Designing a minibinder for a TolB N-terminal domain-containing protein

The binder covers a largely helical surface of this bacterial protein, where aromatic and aliphatic side chains lie among charged ones, with loops at the edges. The binder has 68 residues and two helices. All structures and binding effects here, however believable, are computed and not measured.

Target: MRYLLPVVLLLLTLSLSLHGQEMELEGIRDVVVIPFHSNEGDEYISDVVTAYLRNALIFMDDALTDTPYVLKAMDWRGLKKGDKVSLEDAVEIGKKLNATTIYFGDIKKSGKSYTIHLTKAIPETGEIIFSKEKVADDLYLISRKIDEILGLSPDS

Starting binder: MSKKEKKKLLKSLKKEKKEAFKKFYKEAEKMEKESDKISEEELAEFAKKHDKKFSLFQKAKKIIESLN

The two are predicted to dock like this:
Amino acid sequence: MRYLLPVVLLLLTLSLSLHGQEMELEGIRDVVVIPFHSNEGDEYISDVVTAYLRNALIFMDDALTDTPYVLKAMDWRGLKKGDKVSLEDAVEIGKKLNATTIYFGDIKKSGKSYTIHLTKAIPETGEIIFSKEKVADDLYLISRKIDEILGLSPDS
Amino acid sequence: MSKKEKKKLLKSLKKEKKEAFKKFYKEAEKMEKESDKISEEELAEFAKKHDKKFSLFQKAKKIIESLN
Repeated sequence: MRYLLPVVLLLLTLSLSLHGQEMELEGIRDVVVIPFHSNEGDEYISDVVTAYLRNALIFMDDALTDTPYVLKAMDWRGLKKGDKVSLEDAVEIGKKLNATTIYFGDIKKSGKSYTIHLTKAIPETGEIIFSKEKVADDLYLISRKIDEILGLSPDS
Repeated sequence: MSKKEKKKLLKSLKKEKKEAFKKFYKEAEKMEKESDKISEEELAEFAKKHDKKFSLFQKAKKIIESLN
């Protein structure tokens, strides 16, 4: 029956109010991306690089915590979207969200060039898995530089 | 729902995600060719739209995986 699937999905959504499944459906998951730090006035560029990173990680089948929960955990640490986030703050945010992996970084615009710095860490231990910097010499190259940092494409 | 039906839904969802990602990269390639006509704000809106779409694939996957 062509309507059976939508009805089953609706009923099962109502039954998924139980503990851990409810948490996953509400958008708290294993991987946290903290919105990139940018200078005042560059908020659109922070939005661009943050979204491209999230897109790439989701393509890699990483399970990402929804941004509103990340922002709420940042607020708990006295941080706002776009603020510079230290390793110590990232670790504490990641622990609060039960994350196995956290990404944080910054982007700086200088003329037509964009310098992207990204750190990947393990909140449980504070271990830095990598900390990498790439320069995109044009706006449209930001996504490619994210792919290069993540190992999804060769360095250029 | 049977195990077979769940597996078929997950395969269909993965196919839809792959097609959405191909479309995203094709649109990004087009924006690359028109980069002098695209503002930072327009690129941010494009990126946020696709982030929202891909986040829905995550939610759909968990819903299907939780079906009995």

Each round mutates the working design, initially the starting binder, and is compared with it. Mutated residues always belong to the binder, and the partners they touch belong to the target.

Problem 1. Aspartate replaces Phe21, which packs on target Asn55 and Phe59; glycine replaces Glu41, which rests on Tyr44; and tyrosine replaces Lys48, which pairs with Asp47. Is the predicted binding weaker?

Solution. Yes, weaker, and no reliable bound arrangement emerges. Putting a charge against Phe59 may be costly, but the three effects cannot be separated.

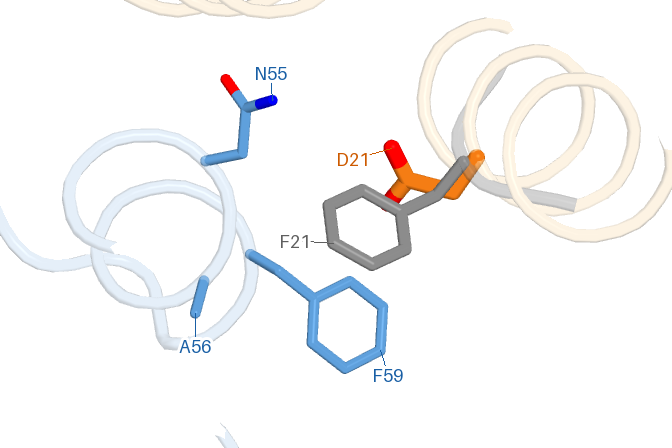
Aspartate in place of Phe21, overlaid on the earlier pose near target Asn55 and Phe59, with the old side chain gray, the new orange and target residues blue. Throughout, dashed lines are the polar contacts of just the one model drawn; only those that persist from model to model count as bonds in the text.

Problem 2. Glu40 packs on target Ile45 and Leu139, forms a salt bridge with Lys109 and hydrogen-bonds to Tyr114. With aspartate there, which way does predicted binding move?

Solution. Downward, with the binder's placement uncertain. Aspartate keeps the charge but is one carbon shorter, so reach may matter.

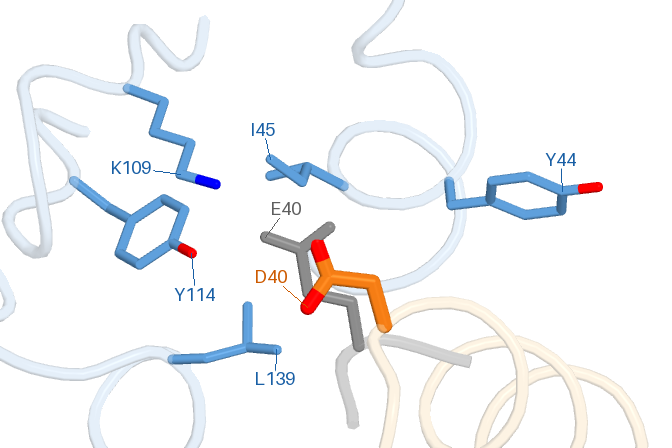
Aspartate in place of Glu40, near target Lys109 and Tyr114.

Problem 3. Asp51 forms a salt bridge with target Arg54 and a backbone hydrogen bond to Asn55. Would you expect leucine in its place to help engagement?

Solution. No, it should hinder it, and no dependable complex is predicted. Leucine's side chain offers these polar neighbors no hydrogen bonds.

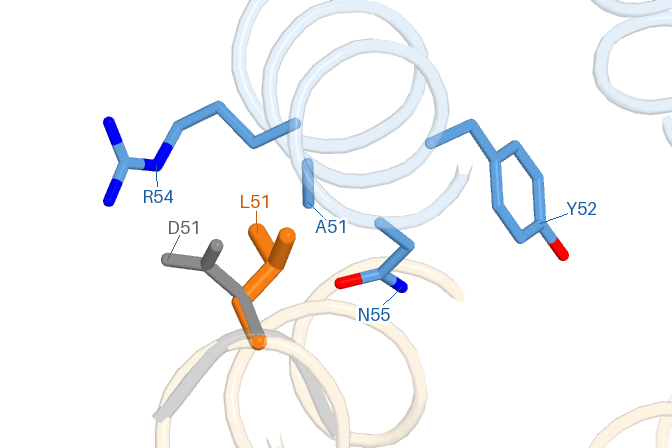
Leucine in place of Asp51, overlaid near target Arg54 and Asn55.

Problem 4. Methionine replaces Phe21, beside target Phe59; aspartate replaces Leu43, which packs on Val48 and Leu139; and tryptophan replaces Gln58, which touches Ile58 and hydrogen-bonds to the Leu64 backbone. Does modelled binding weaken?

Solution. Yes, and the docking is unresolved. A charge among hydrophobic residues is one possible cause, and tryptophan's bulk another.

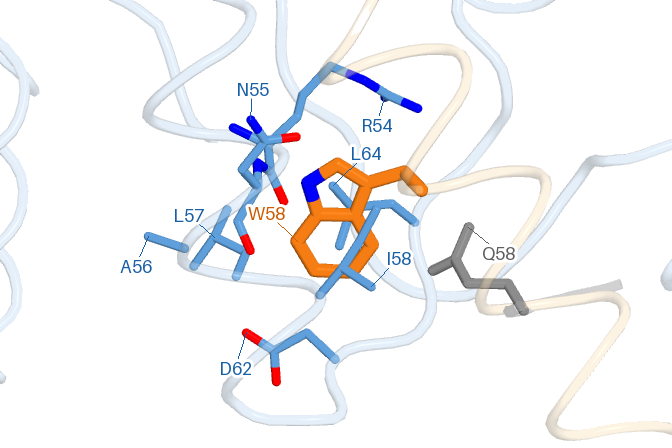
Tryptophan in place of Gln58, overlaid near target Ile58 and Leu64.

Problem 5. Phenylalanine replaces both Leu43, on target Val48 and Leu139, and Leu67, which has no lasting contact. Alanine replaces Phe46, which grazes Tyr52. Give the direction of any predicted change in binding.

Solution. Downward. Without a trustworthy structure, the contacts cannot say which mutation is responsible.

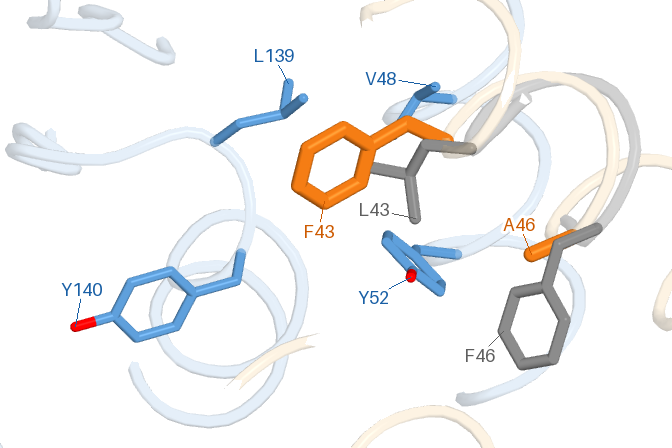
Phenylalanine in place of Leu43 and alanine in place of Phe46, overlaid near target Val48 and Tyr52.

Problem 6. Would you expect tryptophan in place of Asp51, the partner of target Arg54, to help?

Solution. No, predicted engagement suffers and the binder finds no clear seat. The large ring may fit poorly between Arg54 and Asn55.

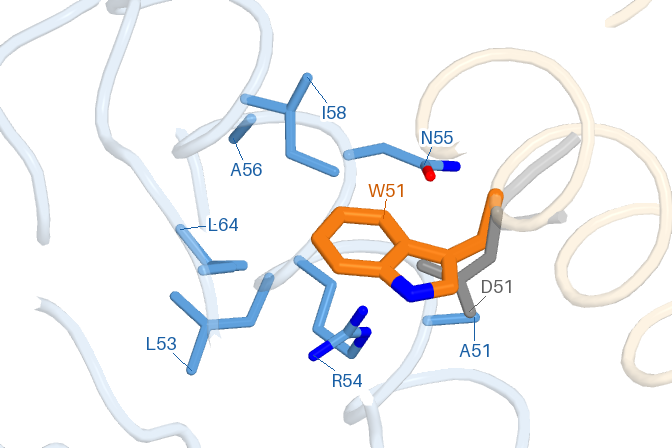
Tryptophan in place of Asp51, overlaid near target Arg54 and Asn55.

Problem 7. Does isoleucine in place of Asp51, at that same salt bridge, make a weaker binder in the model?

Solution. Yes, again without a settled complex. Three hydrophobic shapes have fared alike, suggesting that this position needs polarity.

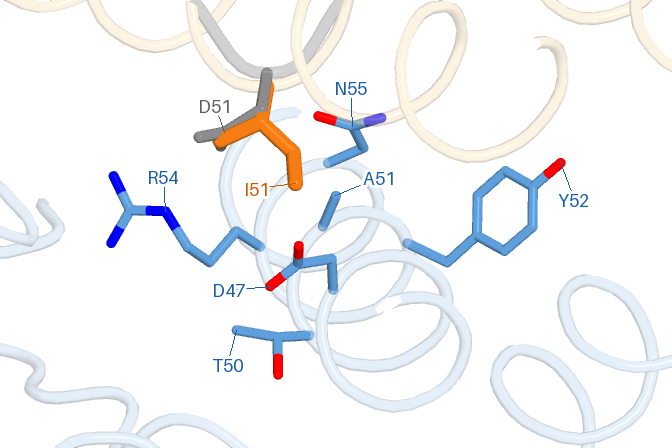
Isoleucine in place of Asp51, overlaid near target Arg54 and Asn55.

Problem 8. Isoleucine replaces Leu9, which touches target Leu5; glutamine replaces Glu41, on Tyr44; and tyrosine replaces Leu43, on Val48 and Leu139. Which way does computed binding go?

Solution. It deteriorates. No credible interface is available to explain why, and no single mutation can be blamed.

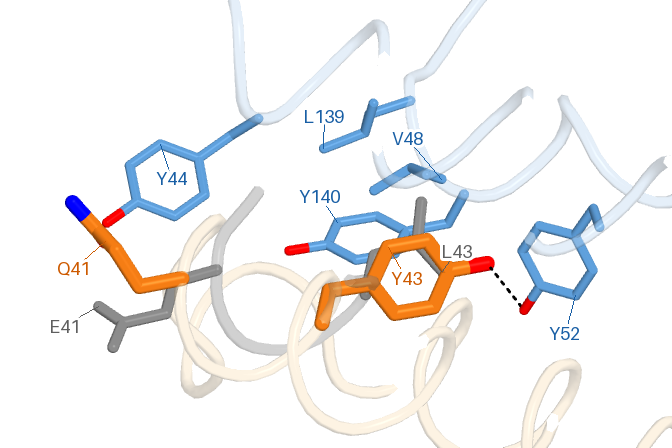
Tyrosine in place of Leu43 and glutamine in place of Glu41, near target Tyr44, Val48 and Leu139.

Problem 9. Would you expect isoleucine in place of Leu43, against target Val48 and Leu139, to aid engagement?

Solution. No, it should hinder it, and the binding mode is uncertain. Hydrophobicity alone seems insufficient; branching next to the backbone may suit this helical position poorly.

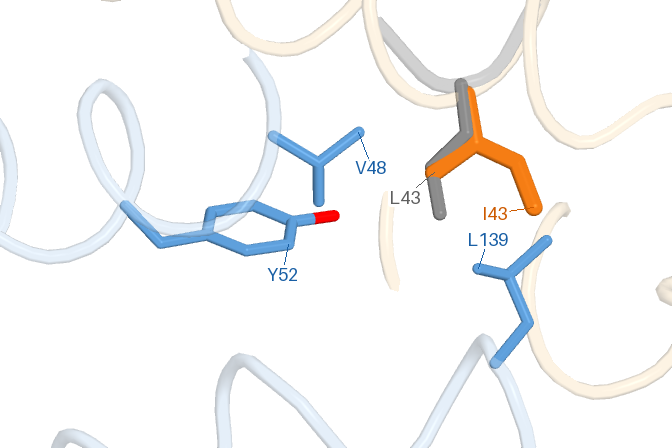
Isoleucine in place of Leu43, overlaid near target Val48 and Leu139.

Problem 10. Lys62 forms a salt bridge with target Glu24. Does arginine in its place weaken predicted binding?

Solution. No, it strengthens it. Arg62 pairs with target Asp66, hydrogen-bonds to the Glu26 backbone and packs on Glu26 and Arg29. Its broad guanidinium group can serve several partners, which probably outweighs the like charge of Arg29. This becomes the working design.

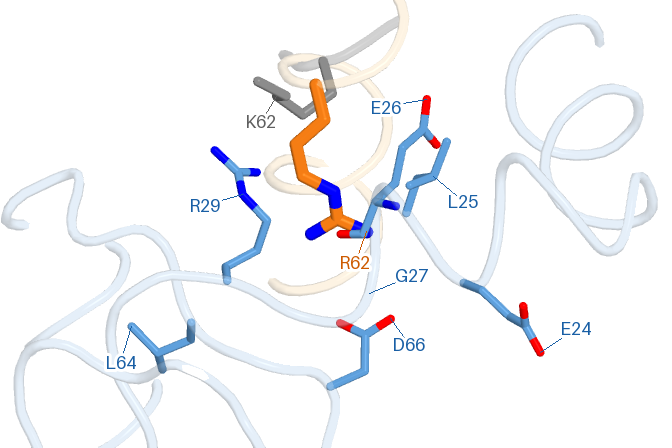
Arginine in place of Lys62, near target Glu24, Glu26, Arg29 and Asp66.

Problem 11. Leucine replaces Ser35, on target Tyr140; serine replaces Ala44, on Tyr44; and valine replaces Phe54, on Asn55 and Ile58. Indicate the direction of any modelled change.

Solution. Sharply downward, with no convincing complex. Three packing sites change together, so the cause stays open.

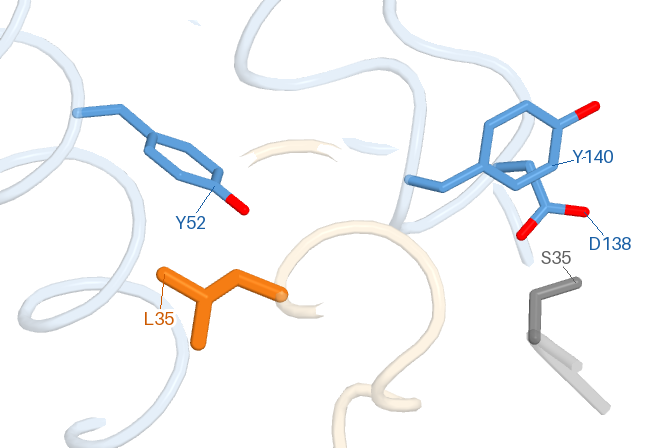
Leucine in place of Ser35, overlaid near target Tyr140.

Problem 12. Lys48 starts out in a salt bridge with target Asp47. Would you expect phenylalanine in its place to help?

Solution. No, it should hinder engagement greatly, and the binder cannot be placed with confidence. In this design the ring apparently gains too little to repay losing the charge.

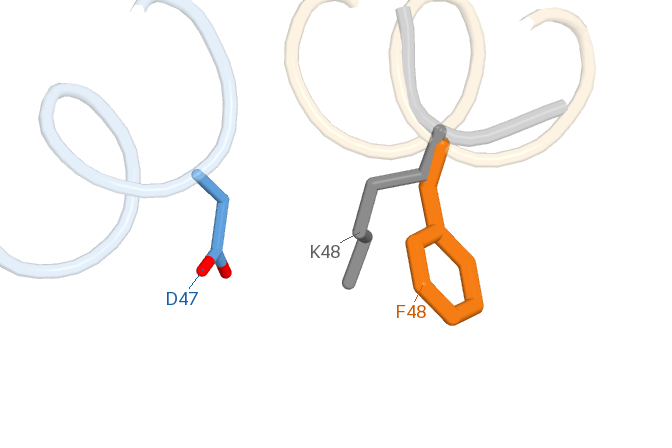
Phenylalanine in place of Lys48, near target Asp47.

Problem 13. Methionine replaces Lys17, which bonds to target Asp61 and the Ile58 backbone; histidine replaces Phe24, on Tyr52; and tyrosine replaces Glu40, partner of Lys109 and Tyr114. Is predicted binding weaker?

Solution. Yes, much weaker, with no reliable structure. Removing two salt bridges is a plausible reason, though neither loss is tested alone here.

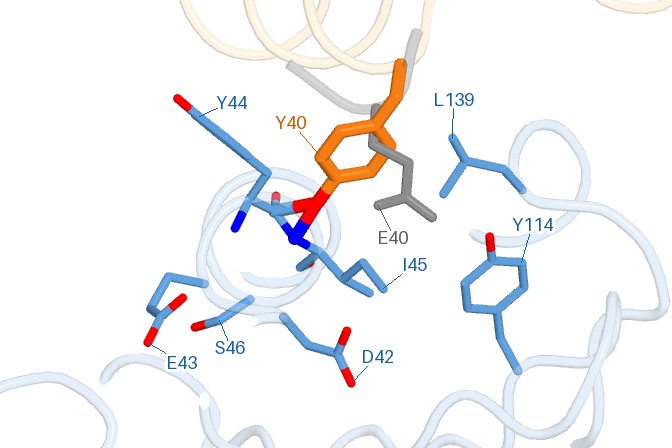
Tyrosine in place of Glu40, near target Ile45, Tyr114 and Leu139.

Problem 14. Asp51 touches target Ala51 and pairs with Arg54. For asparagine in its place, which way does computed binding move?

Solution. There is essentially no change. Asn51 hydrogen-bonds to target Arg54 and Asn55, while binder Ser55 loses a bond to Arg54 and binder Arg62 loses Glu26. A small polar group seems sufficient, even uncharged. The working design stays as it is.

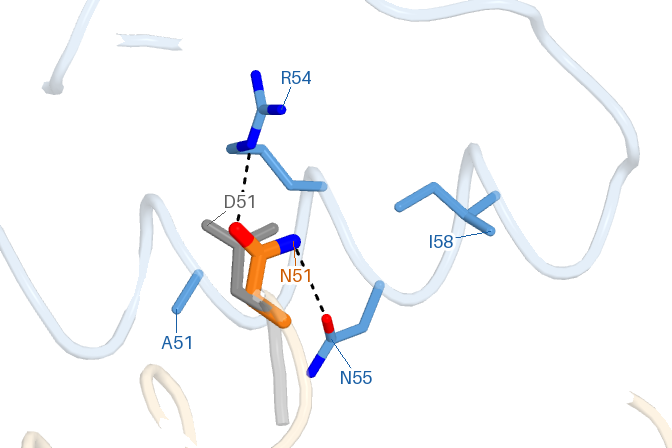
Asparagine in place of Asp51, near target Arg54 and Asn55.

Problem 15. Tyrosine replaces Lys15, which has no steady partner; methionine replaces Ala47, on target Tyr52; and valine replaces Phe54, on Asn55 and Ile58. Would you expect these to help?

Solution. No, they should hinder engagement. Tyr15 finds no partner, Met47 adds packing on target Val48 and Ala51, and Val54 keeps only Ile58. Both variants with Val54 fall back, hinting that the ring matters, although neither isolates it.

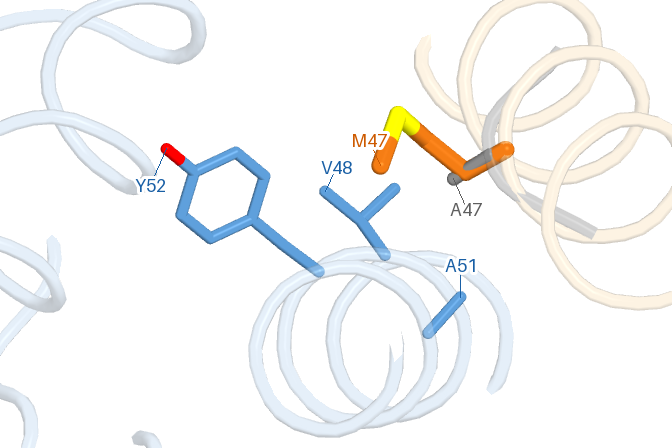
Methionine in place of Ala47, near target Val48, Ala51 and Tyr52.

Problem 16. Gln58 packs on target Leu64 and hydrogen-bonds to its backbone. Does asparagine in its place weaken modelled binding?

Solution. Yes, severely, leaving the docking in doubt. The same amide on a shorter arm probably cannot reach that backbone.

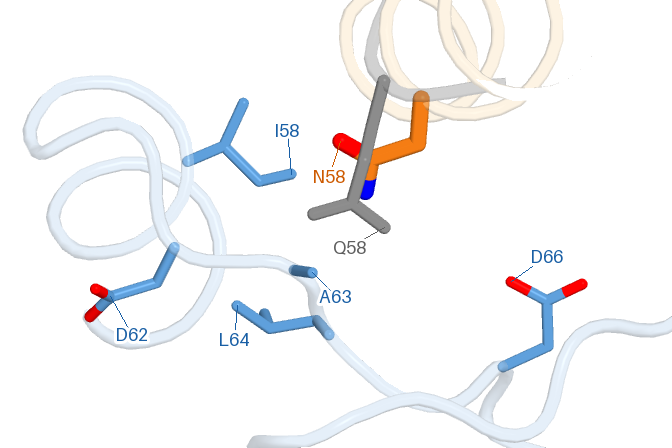
Asparagine in place of Gln58, near target Leu64.

Problem 17. Tyrosine replaces both Phe24, on target Tyr52, and Leu43, on Val48 and Leu139. Asparagine replaces Asp51, beside Ala51 and Arg54. Give the predicted direction.

Solution. Steeply upward, and all three are carried forward. Tyr24 keeps target Tyr52, and both it and Asn51 hydrogen-bond to Asn55. Tyr43 adds packing on Tyr52 and Tyr140 and bonds to the backbone of Tyr140 and Ser143. Elsewhere, binder Tyr25 gains contacts with Phe59 and Asp147, while binder Glu40 loses Ile45 and Lys109.

Rings that both pack and hydrogen-bond probably suit this mixed surface. Asn51 alone was neutral and Tyr43 appeared in the setback of round 8, so credit belongs to the combination.

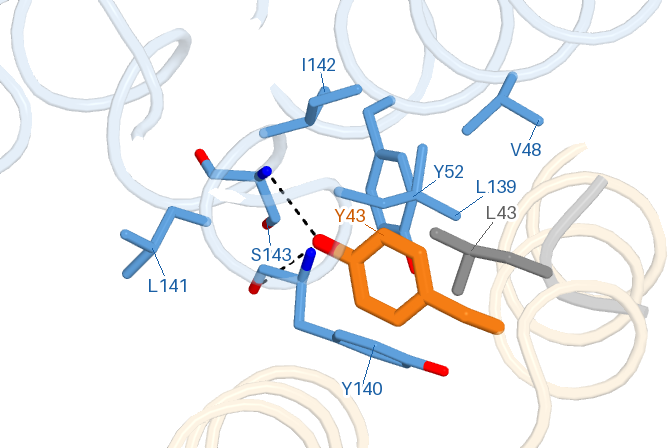
Tyrosine in place of Leu43, near target Tyr52, Tyr140 and Ser143.

Problem 18. Valine replaces Ile38, which packs on target Tyr140 and makes a backbone hydrogen bond to it; phenylalanine replaces Lys48, now only brushing Ala51; and glutamate replaces Lys52, which has no lasting contact. Would you expect these to help?

Solution. Yes, they should, and the working design takes all three. Val38 keeps the Tyr140 contacts, Glu52 stays free, and Phe48 packs on target Tyr44, Asp47, Val48 and Ala51, though binder Tyr43 loses Val48. Unlike in the starting binder, Lys48 has no salt bridge to give up, which may explain the contrast with round 12. The companion mutations could also contribute.

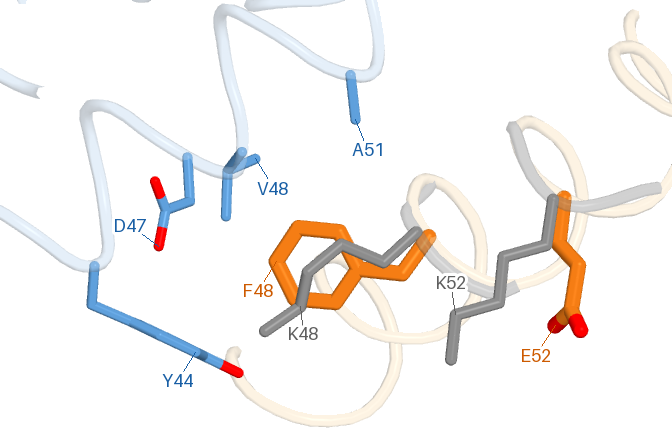
Phenylalanine in place of Lys48 and glutamate in place of Lys52, near target Tyr44, Asp47, Val48 and Ala51.

Problem 19. Aspartate replaces Glu16 and threonine replaces Ala60, neither in steady contact. Tryptophan replaces His50, which skims target Asn55. Does predicted binding weaken?

Solution. Yes, greatly, and no dependable complex remains. The old contacts do not explain this; crowding or less stable helices are possibilities.

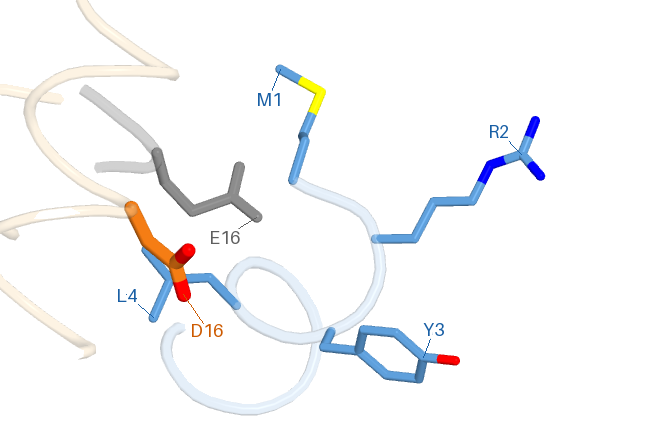
Aspartate in place of Glu16, overlaid near target Met1, Arg2, Tyr3 and Leu4.

The best design comes from round 18. It has a confidently modelled interface and is predicted to bind far better than the start.

Final binder: MSKKEKKKLLKSLKKEKKEAFKKYYKEAEKMEKESDKVSEEEYAEFAFKHNEKFSLFQKAKRIIESLN

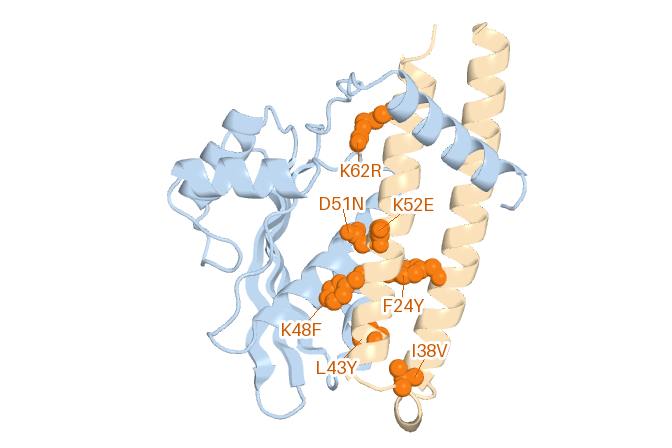
The final complex, with the target pale blue, the binder pale orange and side chains that differ from the start as orange spheres.

The predictions favor aromatic cover across the target's helices. Binder Phe21, Tyr25 and Phe54 cover the patch around target Ile58 and Phe59. Binder Tyr24 and Tyr43 pack on target Tyr52 while hydrogen-bonding to Asn55 and the backbone near Tyr140, respectively. Binder Phe48 fits beside target Tyr44 and Val48, but is favored only alongside the other late mutations.

Polar partners call for the right size and reach. On the binder, the predictions favor aspartate or asparagine at 51 for target Arg54 and Asn55, glutamine at 58 for the Leu64 backbone, and arginine at 62 for Asp66. Lys17 also keeps its salt bridge to target Asp61. They argue against hydrophobic residues at binder position 51, shorter side chains at 40 or 58 and isoleucine at 43, and, less certainly, against aspartate at 21 or 43 and valine at 54.